# Designing a minibinder against a Vibrio DUF7716 protein

The target is the DUF7716 domain-containing protein from Vibrio nigripulchritudo.

Target sequence: MYLPKKNKLTFSDLSKIIIESNDLNLGTFCIYTTNSDVIISERTDVYIDDYPTGDEEGEDLFSDFVIEHNLELLYYGDQFVDVINNLRAQNVPLTIENIIIAANFWLENDNFFTFSG

Starting binder sequence: MKVILETEEVEEVYEAKTLEEVLSLLRSFMKKHPSPHYRVTIIAGGEEIIAKSQPAPNPLMKLRGLLHIVRRKFKRYLRRQ

Here is the predicted structure of the unmutated complex.
């Protein structure tokens, strides 16, 4: 299973790929969008691309693709992996809806959503 | 803006006029106080903006990740003004 880098996906499309695959290297790429303060929905447009390079000051140096398309970093890959792995560990259904809830909670709170059940 | 930078053991309080000043303070703070966990609190316009560090494979990535969170939340704060 592969993730289509530099192609527009809906967040629903991305979620389906995650649900259907157990062998994705989610932590090796980042998620970008047109507006990084978005509230994620099924229809939110996202892009997958490599990590930005960094300078000695910790500033991200974005790729030509990201710059040319006016994209903004939404998730570092390792941050998103932590969200997905936390969700999987909670013994609740891994659904598009639950992924969206967990993703939005993290963006707001820098922490993981705990599902009741 | 009032800026509170914390680890589990250290708290430092600053005044900053711009986001770039906040980020500069945060870089210096993290170099001075290596820690597994950091919290940044920015008090601006009667609101609190809170950002917490996340697990990372190394200190530079921890810094980059936290800078990203602060920038994103501050941008959201500005848009909601």
């Amino acid at each position: 299973m592969y993730l289509p880098k530099k192609n527009k996906l809906t967040f629903s499309d991305l979620s389906k790929i995650i649900i259907e695959s157990n062998d994705l290297n989610l932590g090796t790429f980042c998620i970008y969008t047109t507006n990084s303060d978005v509230i994620i929905s099924e229809r939110t447009d996202v892009y997958i691309d490599d990590y930005p390079t960094g300078d000695e000051e910790g500033e991200d140096l974005f790729s030509d693709f990201v710059i040319e398309h006016n994209l903004e970093l939404l998730y570092y890959g390792d941050q998103f992996v932590d969200v997905i792995n936390n969700l999987r560990a909670q013994n609740v259904p891994l659904t598009i809806e639950n992924i969206i809830i967990a993703a939005n909670f993290w963006l707001e709170n820098d922490n993981f959503f705990t599902f009741s059940g | 803006m009032k800026v509170i930078l914390e680890t589990e053991e250290v708290e430092e309080v600053y005044e900053a006029k711009t986001l770039e000043e906040v980020l500069s303070l945060l870089r210096s703070f993290m170099k001075k106080h290596p820690s597994p966990h950091y919290r940044v609190t920015i008090i601006a316009g009667g609101e609190e903006i809170i950002a917490k560090s996340q697990p990372a494979p190394n200190p530079l990535m921890k810094l980059r990740g936290l800078l990203h969170i602060v920038r994103r939340k501050f941008k959201r704060y500005l848009r909601r003004q």

Every structure and binding effect described here is computed, and none is measured.

## 1. Q54D

What happens with Q54D, a swap in a binder loop? It is predicted to destabilize the complex greatly. Q54 rests against the target's W106 and hydrogen-bonds to it and to the backbone of D110. The variant cannot be placed reliably, so repulsion from D110 is only a possible cause. The parent sequence, meaning the best design so far, changes only when a variant scores above it.

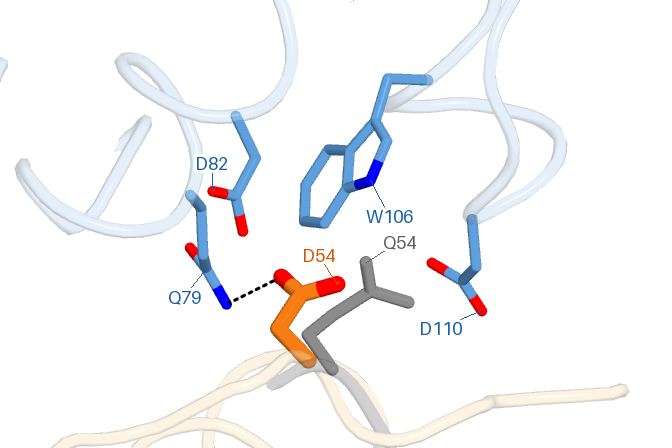
Q54D, with the old side chain gray, the new one orange, and target residues Q79, D82, W106 and D110 blue. Dashes in these pictures mark polar contacts in a single prediction; the text goes by what most predictions agree on, which may be fewer bonds.

## 2. G65Y

How does G65Y fare in the binder's second helix? Predicted binding is improved, and the swap joins the parent sequence. Glycine only grazes the target's Y76 and Q79, whereas tyrosine lies against both and hydrogen-bonds to D78. The ring probably fills unused space, although neighboring contacts also shift.

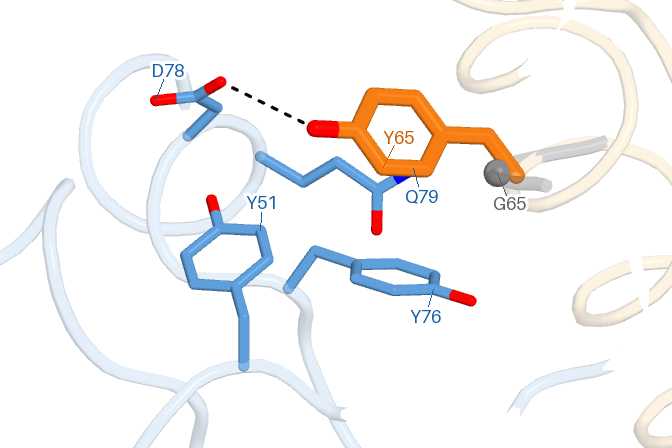
G65Y with target residues Y51, Y76, D78 and Q79.

## 3. I69R

What about I69R, one turn further along? This variant is predicted to bind better and becomes the parent sequence. Isoleucine simply touches the target's D110. Arginine forms a salt bridge with it, leans on W106 and L107, and hydrogen-bonds to their backbones. The binder's R72 also gains backbone hydrogen bonds to target S36 and V38. A long, positive side chain seems well matched to this mixed acidic and hydrophobic patch.

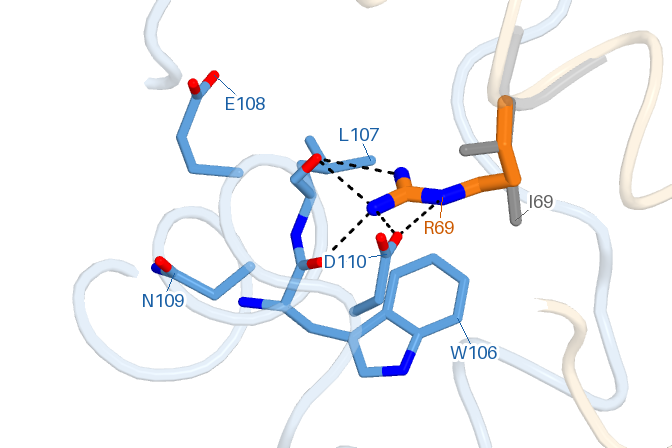
I69R with target residues W106 through D110.

## 4. L60M

Does L60M, earlier in the same helix, make a difference? Predicted binding is essentially unchanged, so leucine stays. Both side chains only skim the target near E56 and G58, which may explain the tolerance.

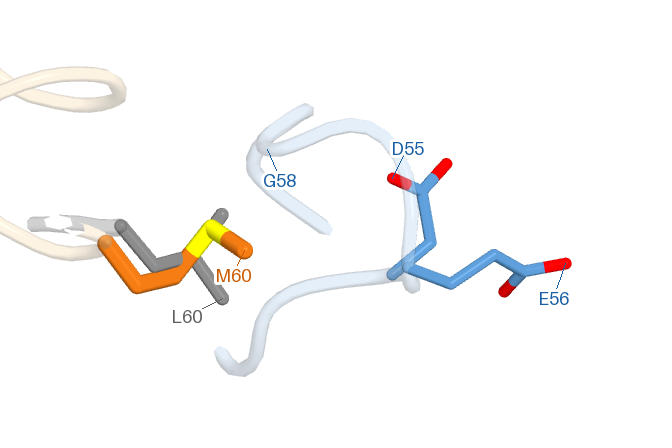
L60M with target residues D55, E56 and G58.

## 5. R27Y

What does R27Y do in the binder's first helix? It scores below the parent sequence. Tyrosine still touches the target's E57, but loses arginine's hydrogen bond to that residue's backbone and its salt bridge with E59. Bulk alone appears a poor substitute beside these acids.

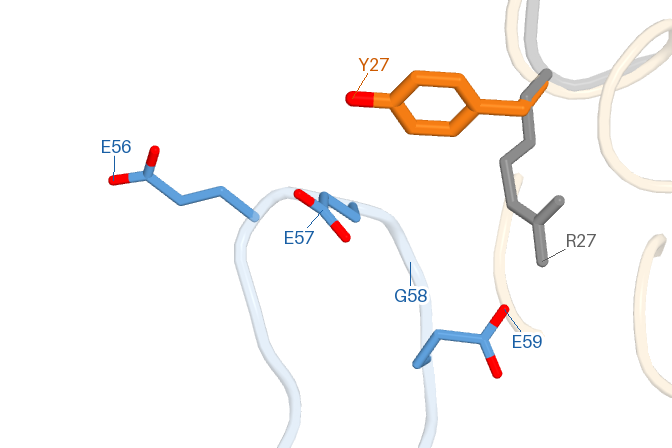
R27Y with target residues E56 through E59.

## 6. Q54L

Back in the loop, how does Q54L fare? Predicted binding is sharply reduced. Leucine sits against the target's W106 and D110, but its hydrocarbon side chain cannot make glutamine's hydrogen bonds. Together with Q54D, this suggests that the site favors a neutral amide, which can both donate and accept such bonds.

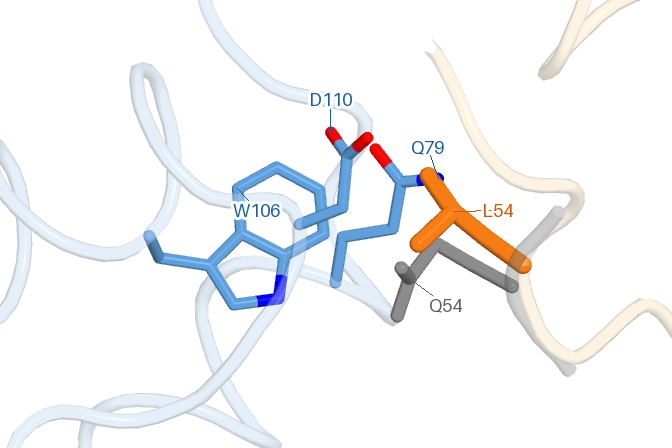
Q54L with target residues Q79, W106 and D110.

## 7. A51Q

What follows from A51Q, in the binder's fourth strand? The variant is predicted to bind worse. Alanine hardly reaches the target's D110, and glutamine adds a hydrogen bond to it. However, binder K52 loses its hold on D110, and binder Q54 trades its hydrogen bond with target W106 for one with Q79. The new bonds seem to cost more than they bring.

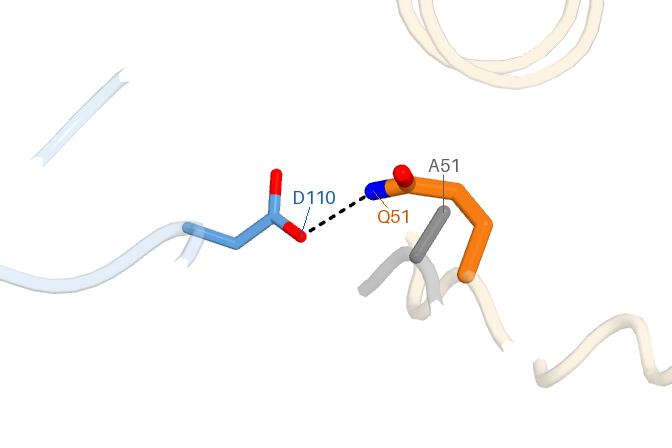
A51Q with target residue D110.

## 8. R64Y

How does the second helix take R64Y? The swap is predicted to destabilize the complex severely. Arginine pairs with the target's D60 and hydrogen-bonds to the backbones of P52 and T53. Tyrosine instead lies along G54 and G58 and bonds to the backbone of D55, apparently too little to replace a charged anchor.

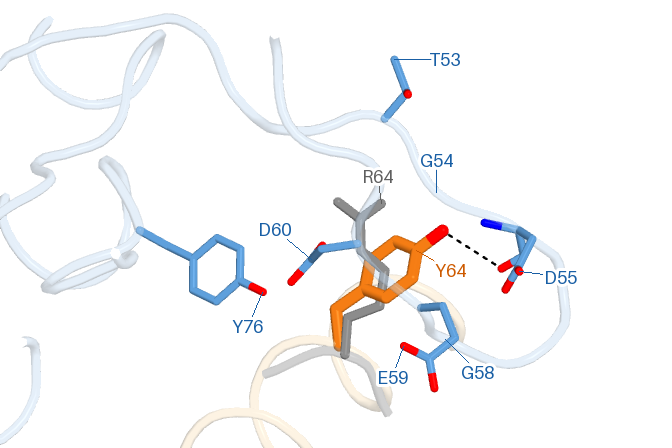
R64Y with target residues including T53, G54, D55, G58 and D60.

## 9. R71N

What is the effect of R71N, two turns along? Predicted binding is reduced. Short, neutral asparagine loses the salt bridge to the target's E59 and finds no lasting partner. Binder K75 also lets go of target N35, D37 and E72, so the cost may extend beyond one ion pair.

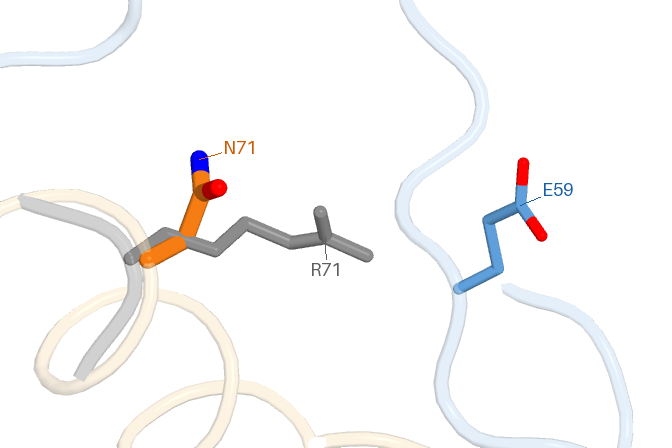
R71N with target residue E59.

## 10. R27G

What if R27G removes a side chain from the first helix? The variant scores below the parent sequence. Arginine's contacts with the target's E57 and E59 disappear. Binder K31 picks up a salt bridge to E57, but this does not appear to compensate.

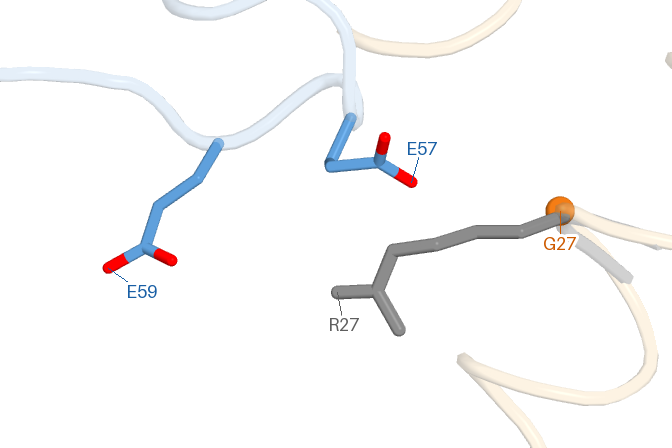
R27G with target residues E57 and E59.

## 11. K73I

How does K73I fare in the second helix? It is predicted to bind worse. Lysine pairs with the target's D110 and hydrogen-bonds to the backbone of E108, while isoleucine makes no consistent contact. Binder Q54 and R69 also lose their hydrogen bonds to target W106, suggesting that these neighbors depend on one another.

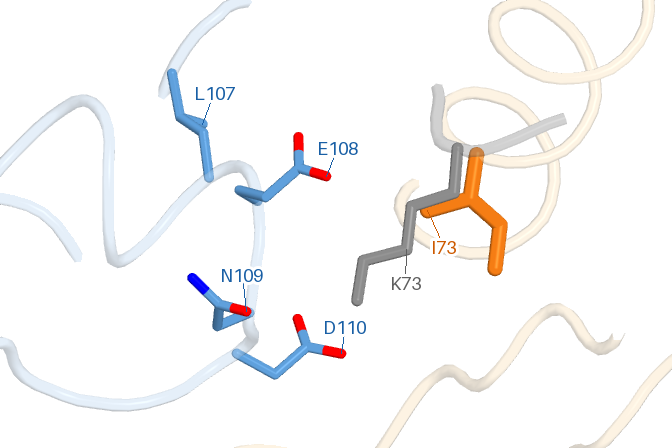
K73I with target residues L107 through D110.

## 12. L63H

What comes of L63H, earlier in that helix? Predicted binding is reduced. Leucine rests against the target's G58, and histidine does not maintain that contact. Glycine leaves its backbone accessible, and a nonpolar side chain may cover it more effectively.

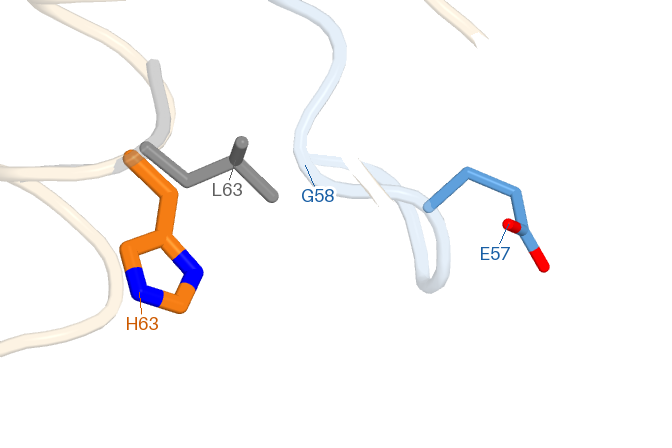
L63H with target residues E57 and G58.

## 13. H68I

What does H68I do in the middle of the second helix? It scores far below the parent sequence. Isoleucine still meets the target's L73 and Y76, but cannot reproduce histidine's hydrogen bond to the L73 backbone. Binder R72 also loses backbone bonds to target V38 and L107. Nonpolar contact alone seems insufficient here.

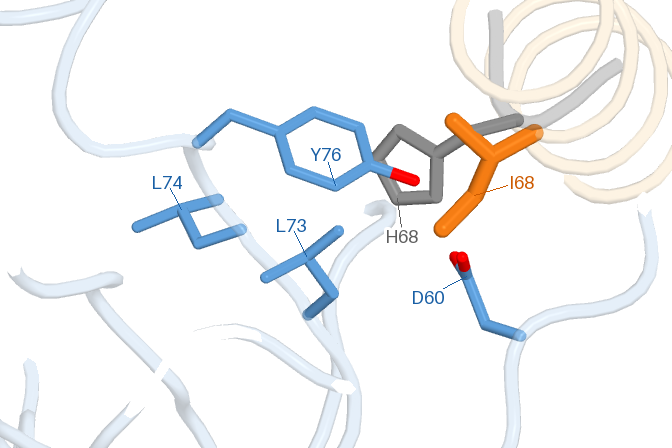
H68I with target residues D60, L73, L74 and Y76.

## 14. H68Y

And H68Y, at the same position? It is predicted to bind worse than the parent sequence, though by less than H68I. Tyrosine keeps the backbone hydrogen bond to target L73 and the contacts with L73 and Y76, so these do not explain the drop. Its larger ring may disturb its neighbors: binder R72 and K75 lose hydrogen bonds to target V38 and N35, respectively.

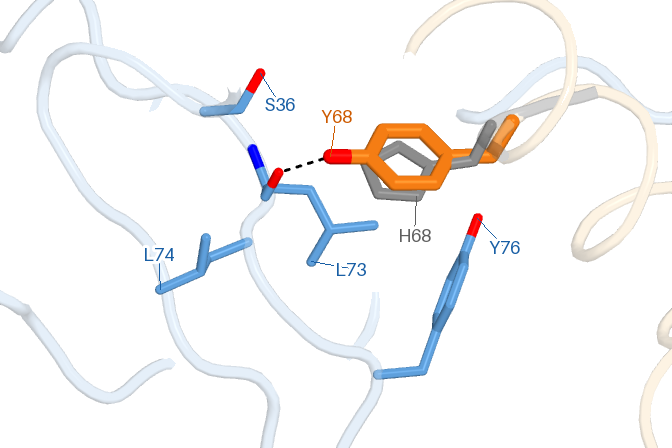
H68Y with target residues S36, L73, L74 and Y76.

## 15. K75I

What happens with K75I, late in the second helix? The swap is predicted to destabilize the complex. Lysine hydrogen-bonds to the target's N35, touches D37 and forms a salt bridge with E72. Isoleucine keeps none of these, probably because it lacks both reach and charge.

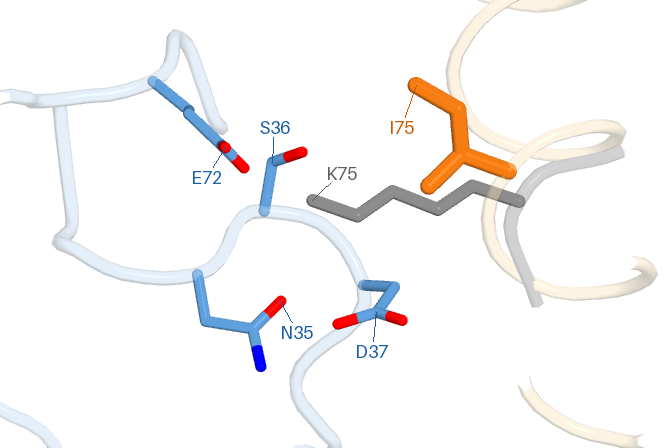
K75I with target residues N35, S36, D37 and E72.

## 16. K73F

How does K73F, which puts an aromatic ring on that helix, compare? Predicted binding is greatly reduced. Phenylalanine touches the target's D110 but gives up lysine's salt bridge and its backbone bond to E108. Binder Q54 and R69 lose hydrogen bonds as well. Both hydrophobic swaps here point to a preference for positive charge.

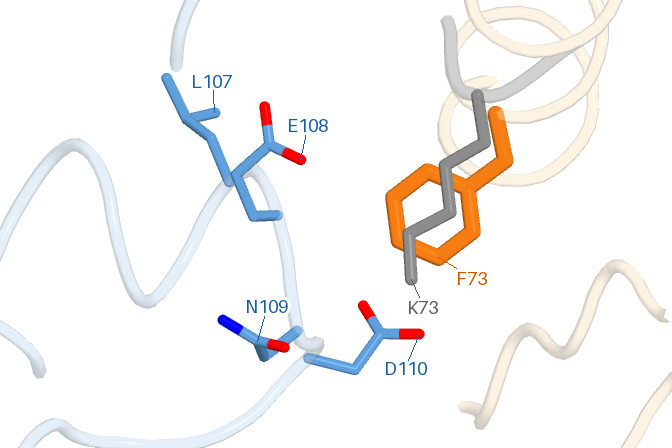
K73F with target residues L107 through D110.

## 17. L67K

What does L67K do, near the middle of the same helix? It is predicted to stabilize the complex and enters the parent sequence. Leucine only lies against the target's G58, whereas lysine pairs with E59 and hydrogen-bonds to the backbone of E57. Binder R27 gives up those same two interactions and forms a salt bridge with E57 instead. The acidic stretch apparently has room for another positive partner.

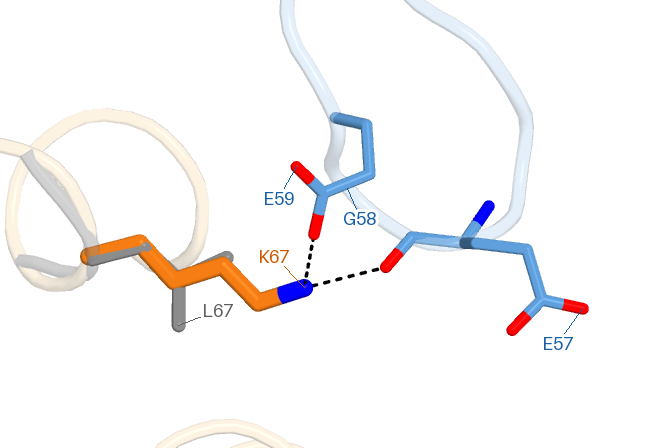
L67K with target residues E57, G58 and E59.

## 18. K67R

Does K67R, which keeps that charge, change anything? The variant scores below its lysine parent. Arginine retains the salt bridge to target E59, but its backbone hydrogen bond goes to G58, which it also touches, instead of E57. These contacts do not clearly explain the loss; lysine's geometry may simply fit better.

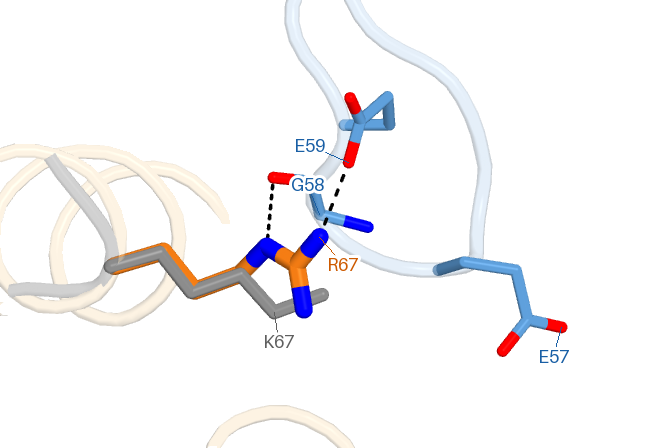
K67R with target residues E57, G58 and E59.

## 19. Y65E

How does Y65E fare, also in the second helix? It is predicted to bind worse, so tyrosine stays. Glutamate still contacts the target's Y76 and Q79 and adds a hydrogen bond to Q79. However, it replaces the hydrogen bond to D78 with a nearby negative charge, which probably repels that aspartate.

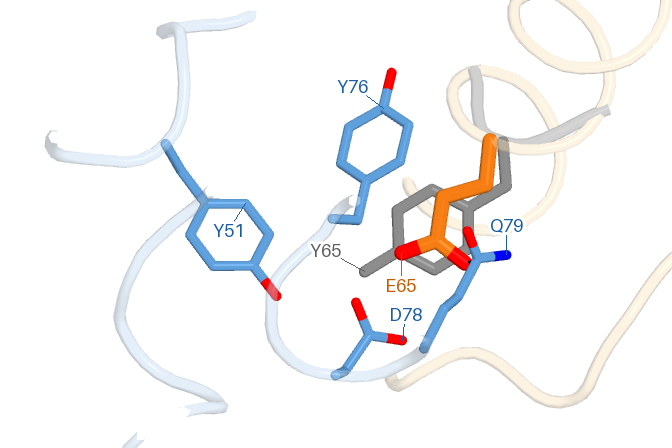
Y65E with target residues Y51, Y76, D78 and Q79.

## What the predictions favor

The best design carries G65Y, I69R and L67K. It is predicted to bind far better than the starting binder, and its interface is modelled with confidence.

Final binder sequence: MKVILETEEVEEVYEAKTLEEVLSLLRSFMKKHPSPHYRVTIIAGGEEIIAKSQPAPNPLMKLRYLKHRVRRKFKRYLRRQ

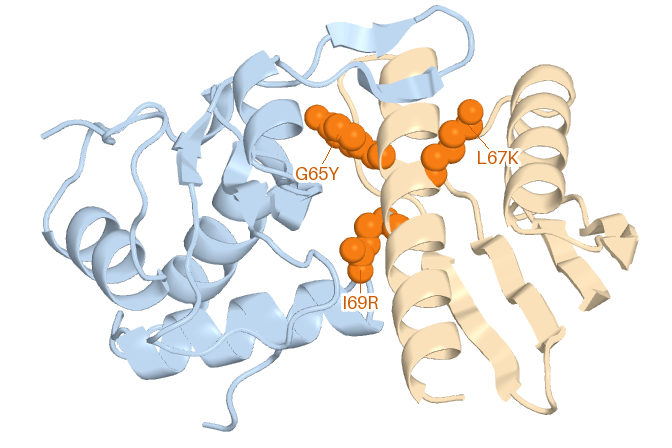
The final complex, with the target pale blue, the binder pale orange, and side chains that differ from the start as orange spheres.

The predictions favor a helix that presents long, positive side chains to this acidic target. Binder R64, K67, R69 and K73 each combine a salt bridge with hydrogen bonding to the target's backbone, while R71, K75 and the first helix's R27 add further ion pairs. Binder R72, R76 and R79 also form salt bridges, although no swap tests them. Shape counts alongside charge, since position 67 prefers lysine to arginine.

Around the target's aromatic residues, the favored binder side chains are glutamine at 54, tyrosine at 65 and histidine at 68, each joining close contact with hydrogen bonding. Leucine suits position 63, and position 60 accepts leucine or methionine.

The predictions argue against placing acids near the target's D78 or D110, replacing charged or hydrogen-bonding anchors with hydrophobic residues, and adding a contact that displaces those of its neighbors, as glutamine does at binder position 51.